The target is a DUF3310 domain-containing protein from Nocardiaceae.

Target sequence: MTDLNPHADPGSDPAAEWRVPAPTDNVNHPAHYNSDRFGIECIAIGRHLIGTAFNAWKYTFRHAEKNGAEDLRKALVYLDWAAEDRVPAILDGHRVAAWTLYDQHIAPRLDAVDPVYRALGFILASDWSAARNSIRTRLDELAAAAVVTQ

Starting binder: SLSKAEVRKELRKLFIENLELMDKMDKVEDELDESEDEEDEELKEEEDELFDEMEEVYKKMKKLAKENGLDNEALAILMFEFMDEIIAAQNQ

Co-folded model of the target and the binder:
């Protein structure tokens, strides 16, 4: 019982009792947002995240193309909820897939984009405090810029 | 009381509802980006209402799970399964 591979161990699957046959209904509605910044769709990595982490991911990922500061504030709400859940952002069987795409598409571009996007890696690492700090820093910068341009 | 299969079905329904709300928000936010008036109050209010609705759907999901003895880790695993099922259905 000292096997430390919980991601492959069926005995560490707390959802086992809740599984039923896959539904046959057709649901046509995942987020298909693509960002030219990284050359990858938001959902490509987001599908590997728990729901609250996925929402934090989405709002951070697309904020510059959408509502900027307002999206970052929404991301903070979801980061607080993810931290309260006390589970990793990436669960069994998804870690390699998510980090492979991150390392291929996002990590190599981080030096060429605003430091706020480092929150994306912190979300994948379940480092909620570092993700929050990166986003808060950017929000403070945006607020300071707005005062100067009034 | 609901069986485990019925609870899972209801949780999946709520998960899908949240995804649909997110798509509606994306469309409203696209309209805001294209608006000649960047401070369109009607669109901003619609966005706020959709965000509040997403928060309420999430709270319903957590409440249903808690009432049926499903802990946060089990719920998270189920939400991964829901997303995989939805994406697989789109590739048919």
């Amino acid at each position: 019982m000292t096997d430390l591979n919980p991601h492959a161990d069926p005995g560490s699957d707390p959802a086992a009792e809740w599984r039923v046959p896959a539904p046959t209904d057709n649901v046509n509605h995942p987020a298909h947002y693509n960002s030219d910044r990284f050359g990858i769709e938001c959902i490509a990595i987001g599908r590997h995240l728990i729901g609250t982490a996925f929402n934090a991911w989405k709002y951070t990922f697309r904020h510059a193309e959408k509502n900027g500061a307002e999206d970052l504030r929404k991301a903070l709400v979801y980061l607080d909820w993810a931290a309260e859940d006390r589970v990793p952002a990436i669960l069994d069987g998804h870690r390699v897939a998510a980090w492979t795409l991150y390392d291929q598409h996002i990590a190599p571009r981080l030096d060429a984009v605003d430091p706020v996007y480092r929150a994306l890696g912190f979300i994948l690492a379940s480092d909620w405090s570092a993700a929050r700090n990166s986003i808060r820093t950017r929000l403070d910068e945006l607020a300071a810029a707005a005062v100067v341009t009034q | 009381s609901l069986s485990k299969a019925e609870v899972r079905k209801e949780l999946r329904k709520l998960f899908i509802e949240n995804l649909e709300l997110m798509d509606k928000m994306d469309k409203v936010e696209d309209e805001l980006d294209e608006s000649e008036d960047e401070e369109d109050e009607e669109l901003k209010e619609e966005e706020d209402e959709l965000f509040d609705e997403m928060e309420e759907v999430y709270k319903k999901m957590k409440k249903l799970a808690k009432e049926n003895g499903l802990d946060n880790e089990a719920l998270a695993i189920l939400m991964f399964e829901f997303m995989d099922e939805i994406i697989a259905a789109q590739n048919q």

All structures and binding effects described here come from computation, not measurement.

What does M22E+M25E do to the starting binder? Predicted binding is far stronger, and this mutant becomes the template. The starting design has no reliable docking position. Now, on the binder's first helix, Glu22 pairs with target Lys58 and hydrogen-bonds to Asn55, while Glu25 pairs with target Arg62 and Lys74 and hydrogen-bonds to Tyr59. Acids probably suit this basic patch better than methionines, though the credit is shared.

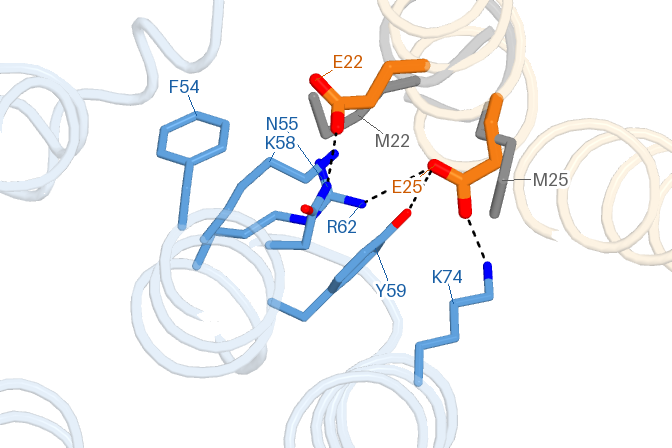
M22E+M25E near target Lys58, Arg62 and Lys74, with old side chains gray, new ones orange and target residues blue. These views use one predicted model apiece and draw its polar contacts as dashes; the text goes by what most predictions agree on, which may be fewer bonds.

How does E6I+Y58G fare? It is expected to reduce affinity sharply. Binder position 6 has no lasting contact either way, but Tyr58, on the second helix, lies against target Thr52 and Trp81 and hydrogen-bonds to Asp85. Glycine merely grazes Trp81 and tends to destabilize helices, making it the likelier cause.

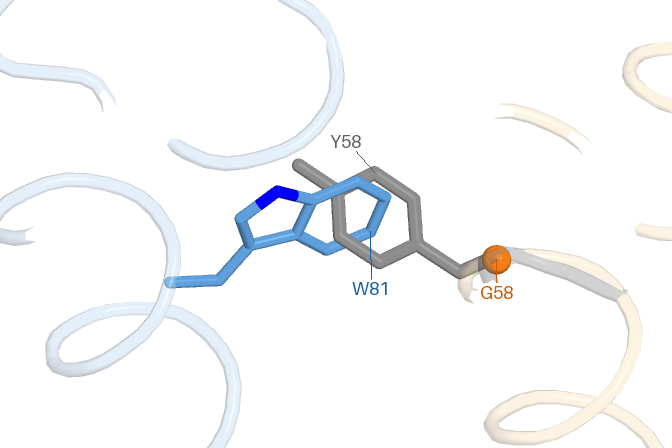
Y58G beside target Trp81.

What about I16W+D48E? The mutant is predicted to be neutral, so the template stays. Binder Trp16 keeps isoleucine's contact with target Val27 and adds Pro23, while Glu48 sheds the aspartate's unfavorable approach to target Glu70. Binder Glu47 loses a hydrogen bond to target Asn67, which may offset any gain.

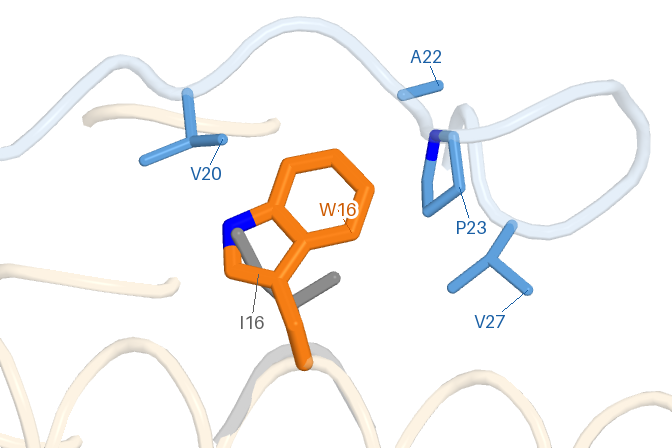
I16W with target Pro23 and Val27.

Does A5T+K9R change anything? Predicted binding is about the same, and neither mutation is kept. Binder Thr5 picks up a contact with target Val20, and position 9 stays clear of the target. This end of the first helix seems to contribute little.

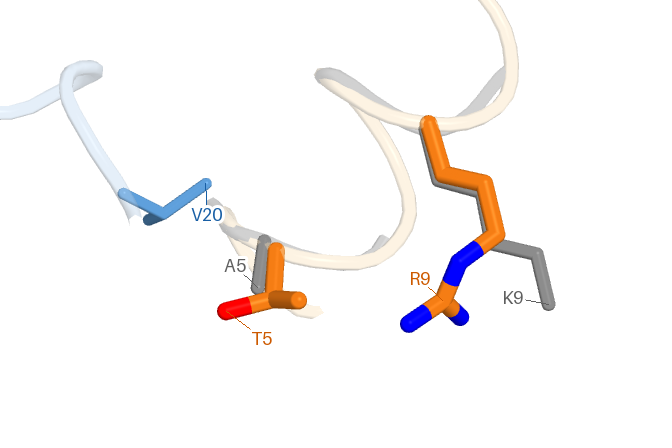
A5T+K9R with target Val20.

What happens with M83R, on the binder's third helix? It is expected to enhance affinity and joins the template. Methionine rests against target Pro30 and Phe54. Arginine gives up Pro30, keeps Phe54 and hydrogen-bonds to the backbone of target Leu49. A long side chain with a donor at its tip can both pack and anchor itself to a loop, which plausibly explains the gain.

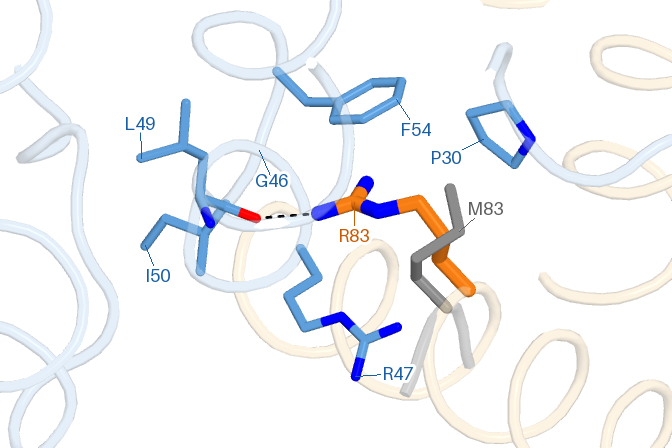
M83R among target Pro30, Leu49 and Phe54.

How does E22Y compare? It comes out far behind in the prediction. Binder Tyr22 leans on target Phe54 but cannot replace the salt bridge to Lys58. The backbone hydrogen bond between binder Ala76 and target Gly51 disappears too. This lone mutation suggests that charge matters more than aromatic packing at position 22.

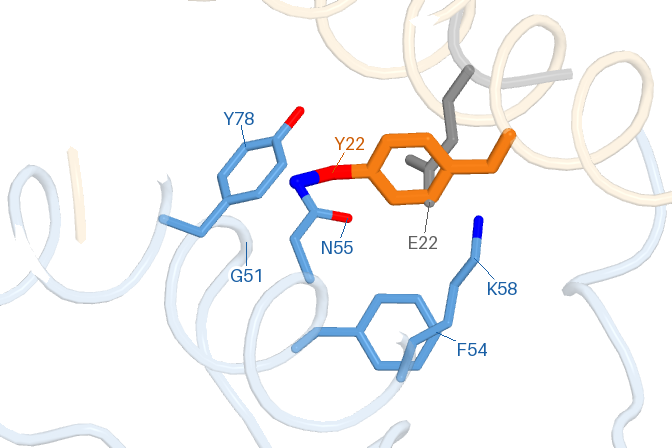
E22Y near target Phe54 and Lys58.

What follows from E29A+F80Y+R83E? The combination is predicted to weaken binding greatly. Binder Ala29 loses the glutamate's salt bridges to target Arg62 and Lys74, and the binder docks differently. Its Tyr80 leaves the phenylalanine's site around target Ile50 for Cys42, Ile43, Phe54 and Lys58, while its Glu83 trades the Leu49 backbone for target Lys58 and Arg62. With so much rearranged, no single mutation can be blamed.

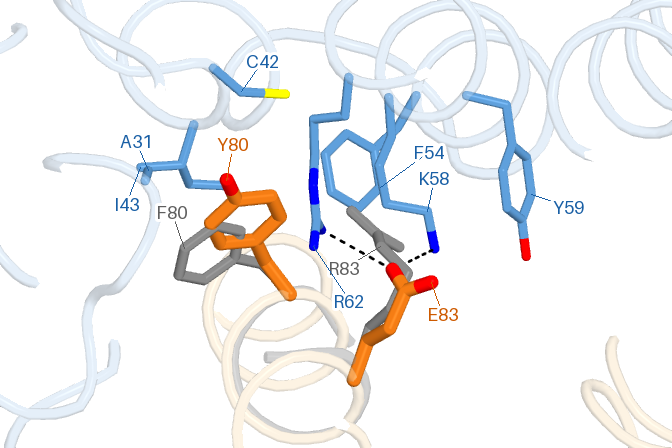
F80Y+R83E with target Ile43, Phe54, Lys58 and Arg62.

Where does L19I+K62T+F80M land? Predicted binding is weaker, and the template is unchanged. Binder position 19 makes no stable contact before or after, and Met80 occupies roughly the phenylalanine's site, against target Ile50, Leu91 and His94. The clearest loss is the salt bridge from binder Lys62 to target Asp85, which threonine cannot make, though its effect is not isolated.

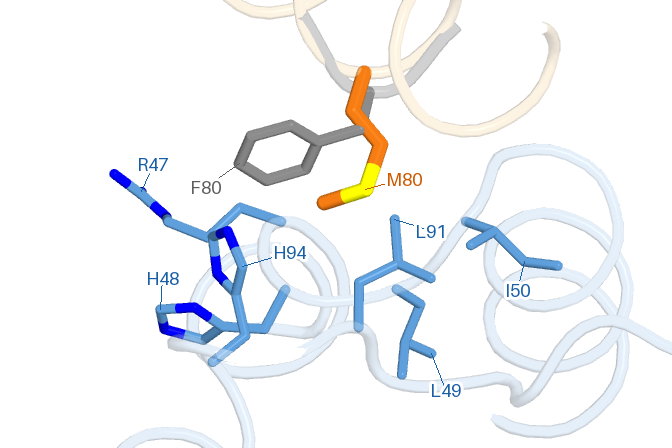
F80M among target Ile50, Leu91 and His94.

What is the effect of D26E+E73L+F80R? This mutant comes out ahead in the prediction and becomes the template. Binder Arg80 lies along target residues Arg47 to Ile50 and hydrogen-bonds to His94, which phenylalanine cannot do. Binder Leu73 settles against target Val87, a nonpolar residue the glutamate only brushed. Binder Glu26 keeps the aspartate's salt bridge to target Arg62 but drops its links to Tyr33, Lys58 and Lys66. The third-helix changes are plausible sources of the gain, but neither is tested alone.

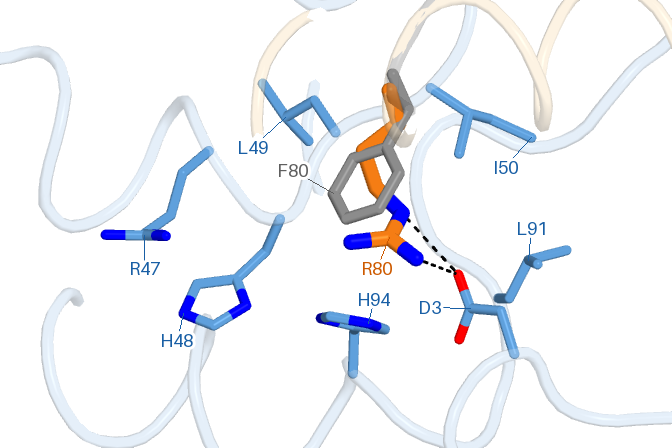
F80R with target Arg47, Ile50 and His94.

What does E25R+L73K bring? It is predicted to be strongly deleterious. Binder Glu25 pairs with target Lys74 and hydrogen-bonds to Tyr59; arginine loses both bonds and sets a positive charge beside that lysine. Binder Lys73 also leaves target Val87 for Leu91. Charge repulsion is a likely cause, perhaps compounded by the lost leucine packing.

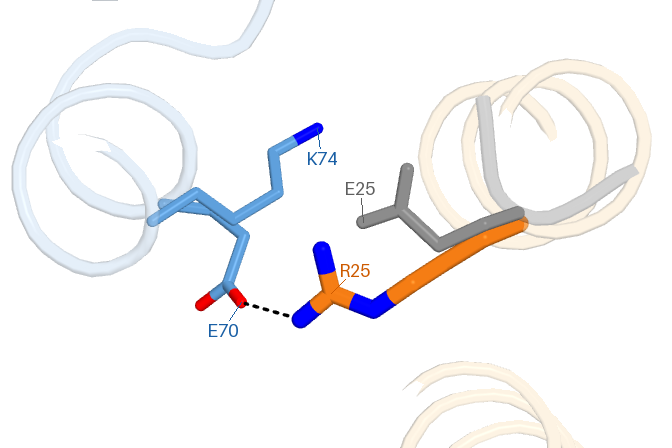
E25R near target Glu70 and Lys74.

How about E29D+E55L+N91Q? Predicted affinity is essentially unchanged, so none is carried forward. Binder Asp29 gives up the glutamate's contacts with target Lys66, Asn67 and Lys74 but pairs with Arg62, suggesting that either acid can find a partner. Binder Leu55 adds target Val77 and Tyr78 to the existing Trp81 contact, and binder position 91 remains uninvolved.

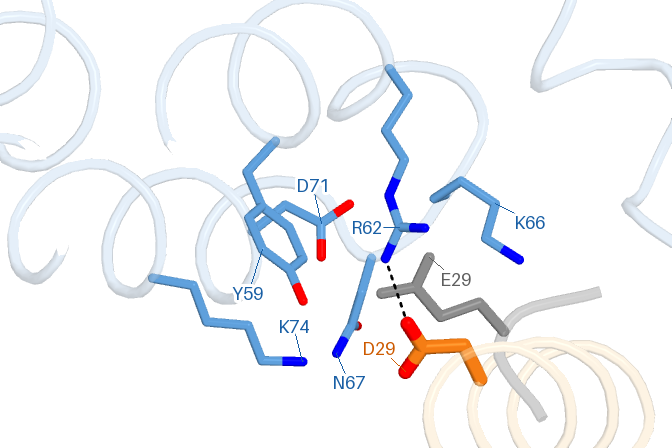
E29D among target Arg62, Lys66, Asn67 and Lys74.

Does R8L+E55L make a difference? The prediction puts it level with the template, which stays. Binder Leu8 sits against target Trp18, which arginine hardly reaches, and Leu55 again covers target Val77, Tyr78 and Trp81. The contacts do not explain why this extra nonpolar packing brings no gain.

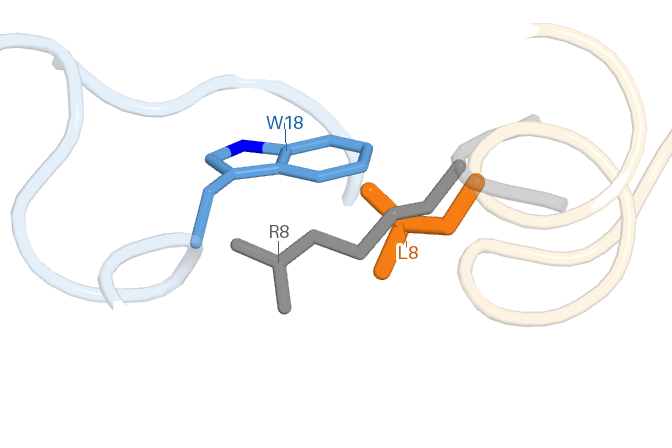
R8L beside target Trp18.

What comes of D23Y+R83Y? Predicted binding is much weaker. Binder Asp23 only skims target Pro30, and neither new tyrosine finds a lasting partner. Gone are Arg83's contacts with target Leu49 and Phe54, along with the backbone bond from binder Ala76 to target Gly51. Given the earlier gain from M83R alone, losing the arginine probably matters most.

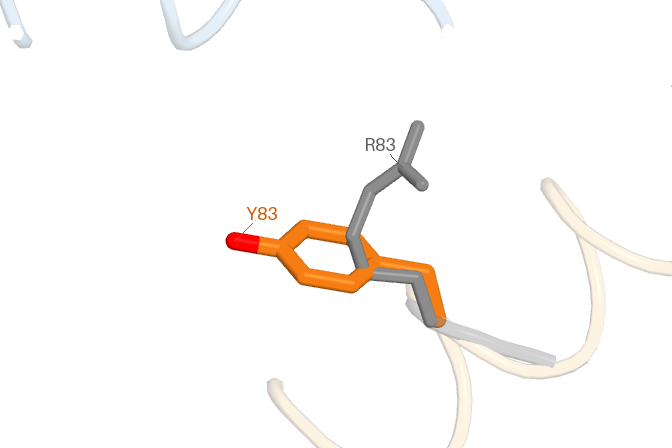
R83Y, with no target residue near enough to be drawn.

How does E47S+E55L perform? It is predicted to be neutral and is not adopted. Binder Glu47 pairs with target Lys74 and hydrogen-bonds to Asn67, but also sits near the acidic Asp71. Serine keeps just a hydrogen bond to Lys74, so lost attraction and relieved repulsion may cancel. Binder Leu55 touches target Val77 and Tyr78 but leaves Trp81.

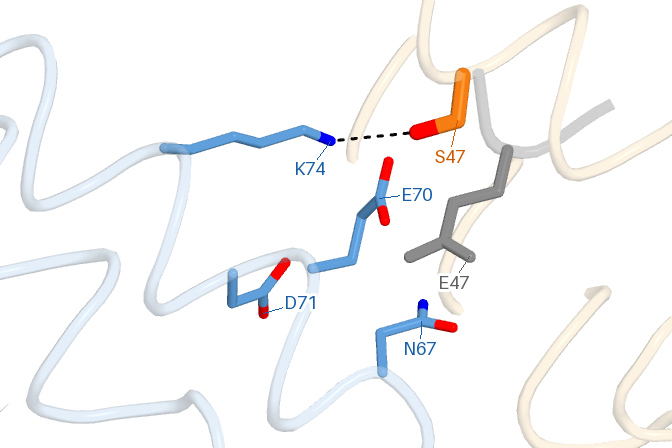
E47S with target Asn67, Asp71 and Lys74.

What does D23Y+E25Y+E55W yield? The mutant is expected to reduce affinity and is set aside. Binder Tyr23 reaches target Thr24 and Asn26, and Trp55 touches target Trp81 just as the glutamate does. Binder Tyr25 rests on target Lys74 without the old salt bridge or the hydrogen bond to Tyr59, and binder Glu29 and Glu47 lose their bridges to Lys74 as well. Disrupting this acidic cluster may outweigh the new packing.

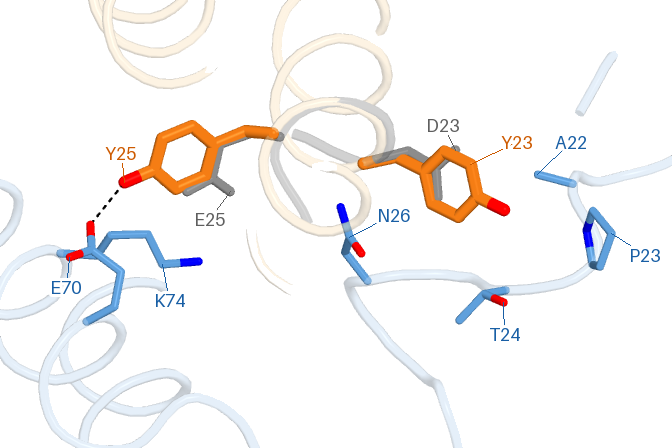
E25Y+D23Y with target Thr24, Asn26 and Lys74.

The best design overall carries M22E+M25E+D26E+E73L+F80R+M83R. Its predicted binding is far stronger than the starting binder's, and its interface is modelled with confidence.

Final binder: SLSKAEVRKELRKLFIENLELEDKEEKVEDELDESEDEEDEELKEEEDELFDEMEEVYKKMKKLAKENGLDNLALAILMREFRDEIIAAQNQ

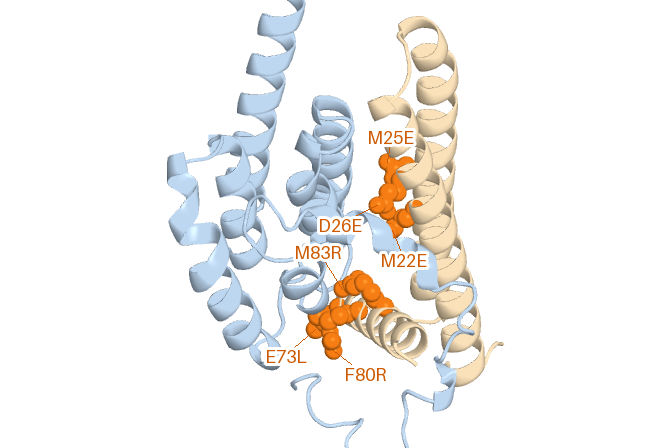
The whole final complex, with the target pale blue, the binder pale orange and side chains that differ from the start as orange spheres.

Against this target, the predictions favor acids on the binder's first helix, at positions 22, 25, 26 and 29, facing target Lys58, Arg62 and Lys74. On the second helix, they favor keeping Tyr58 against target Trp81 and Lys62 paired with target Asp85. On the third, they favor Arg83 bonded to the target's Leu49 backbone and, with less direct evidence, Arg80 reaching target His94 and a nonpolar Leu73 on target Val87. Binder Ala76 should stay close enough to hydrogen-bond to the target's Gly51 backbone.

The predictions disfavor tyrosine at binder position 22 and, judging from combined mutations, arginine or tyrosine at 25, glycine at 58, and glutamate or tyrosine at 83. Extra nonpolar packing at binder positions 8, 16 and 55 shows no predicted benefit in the combinations tried.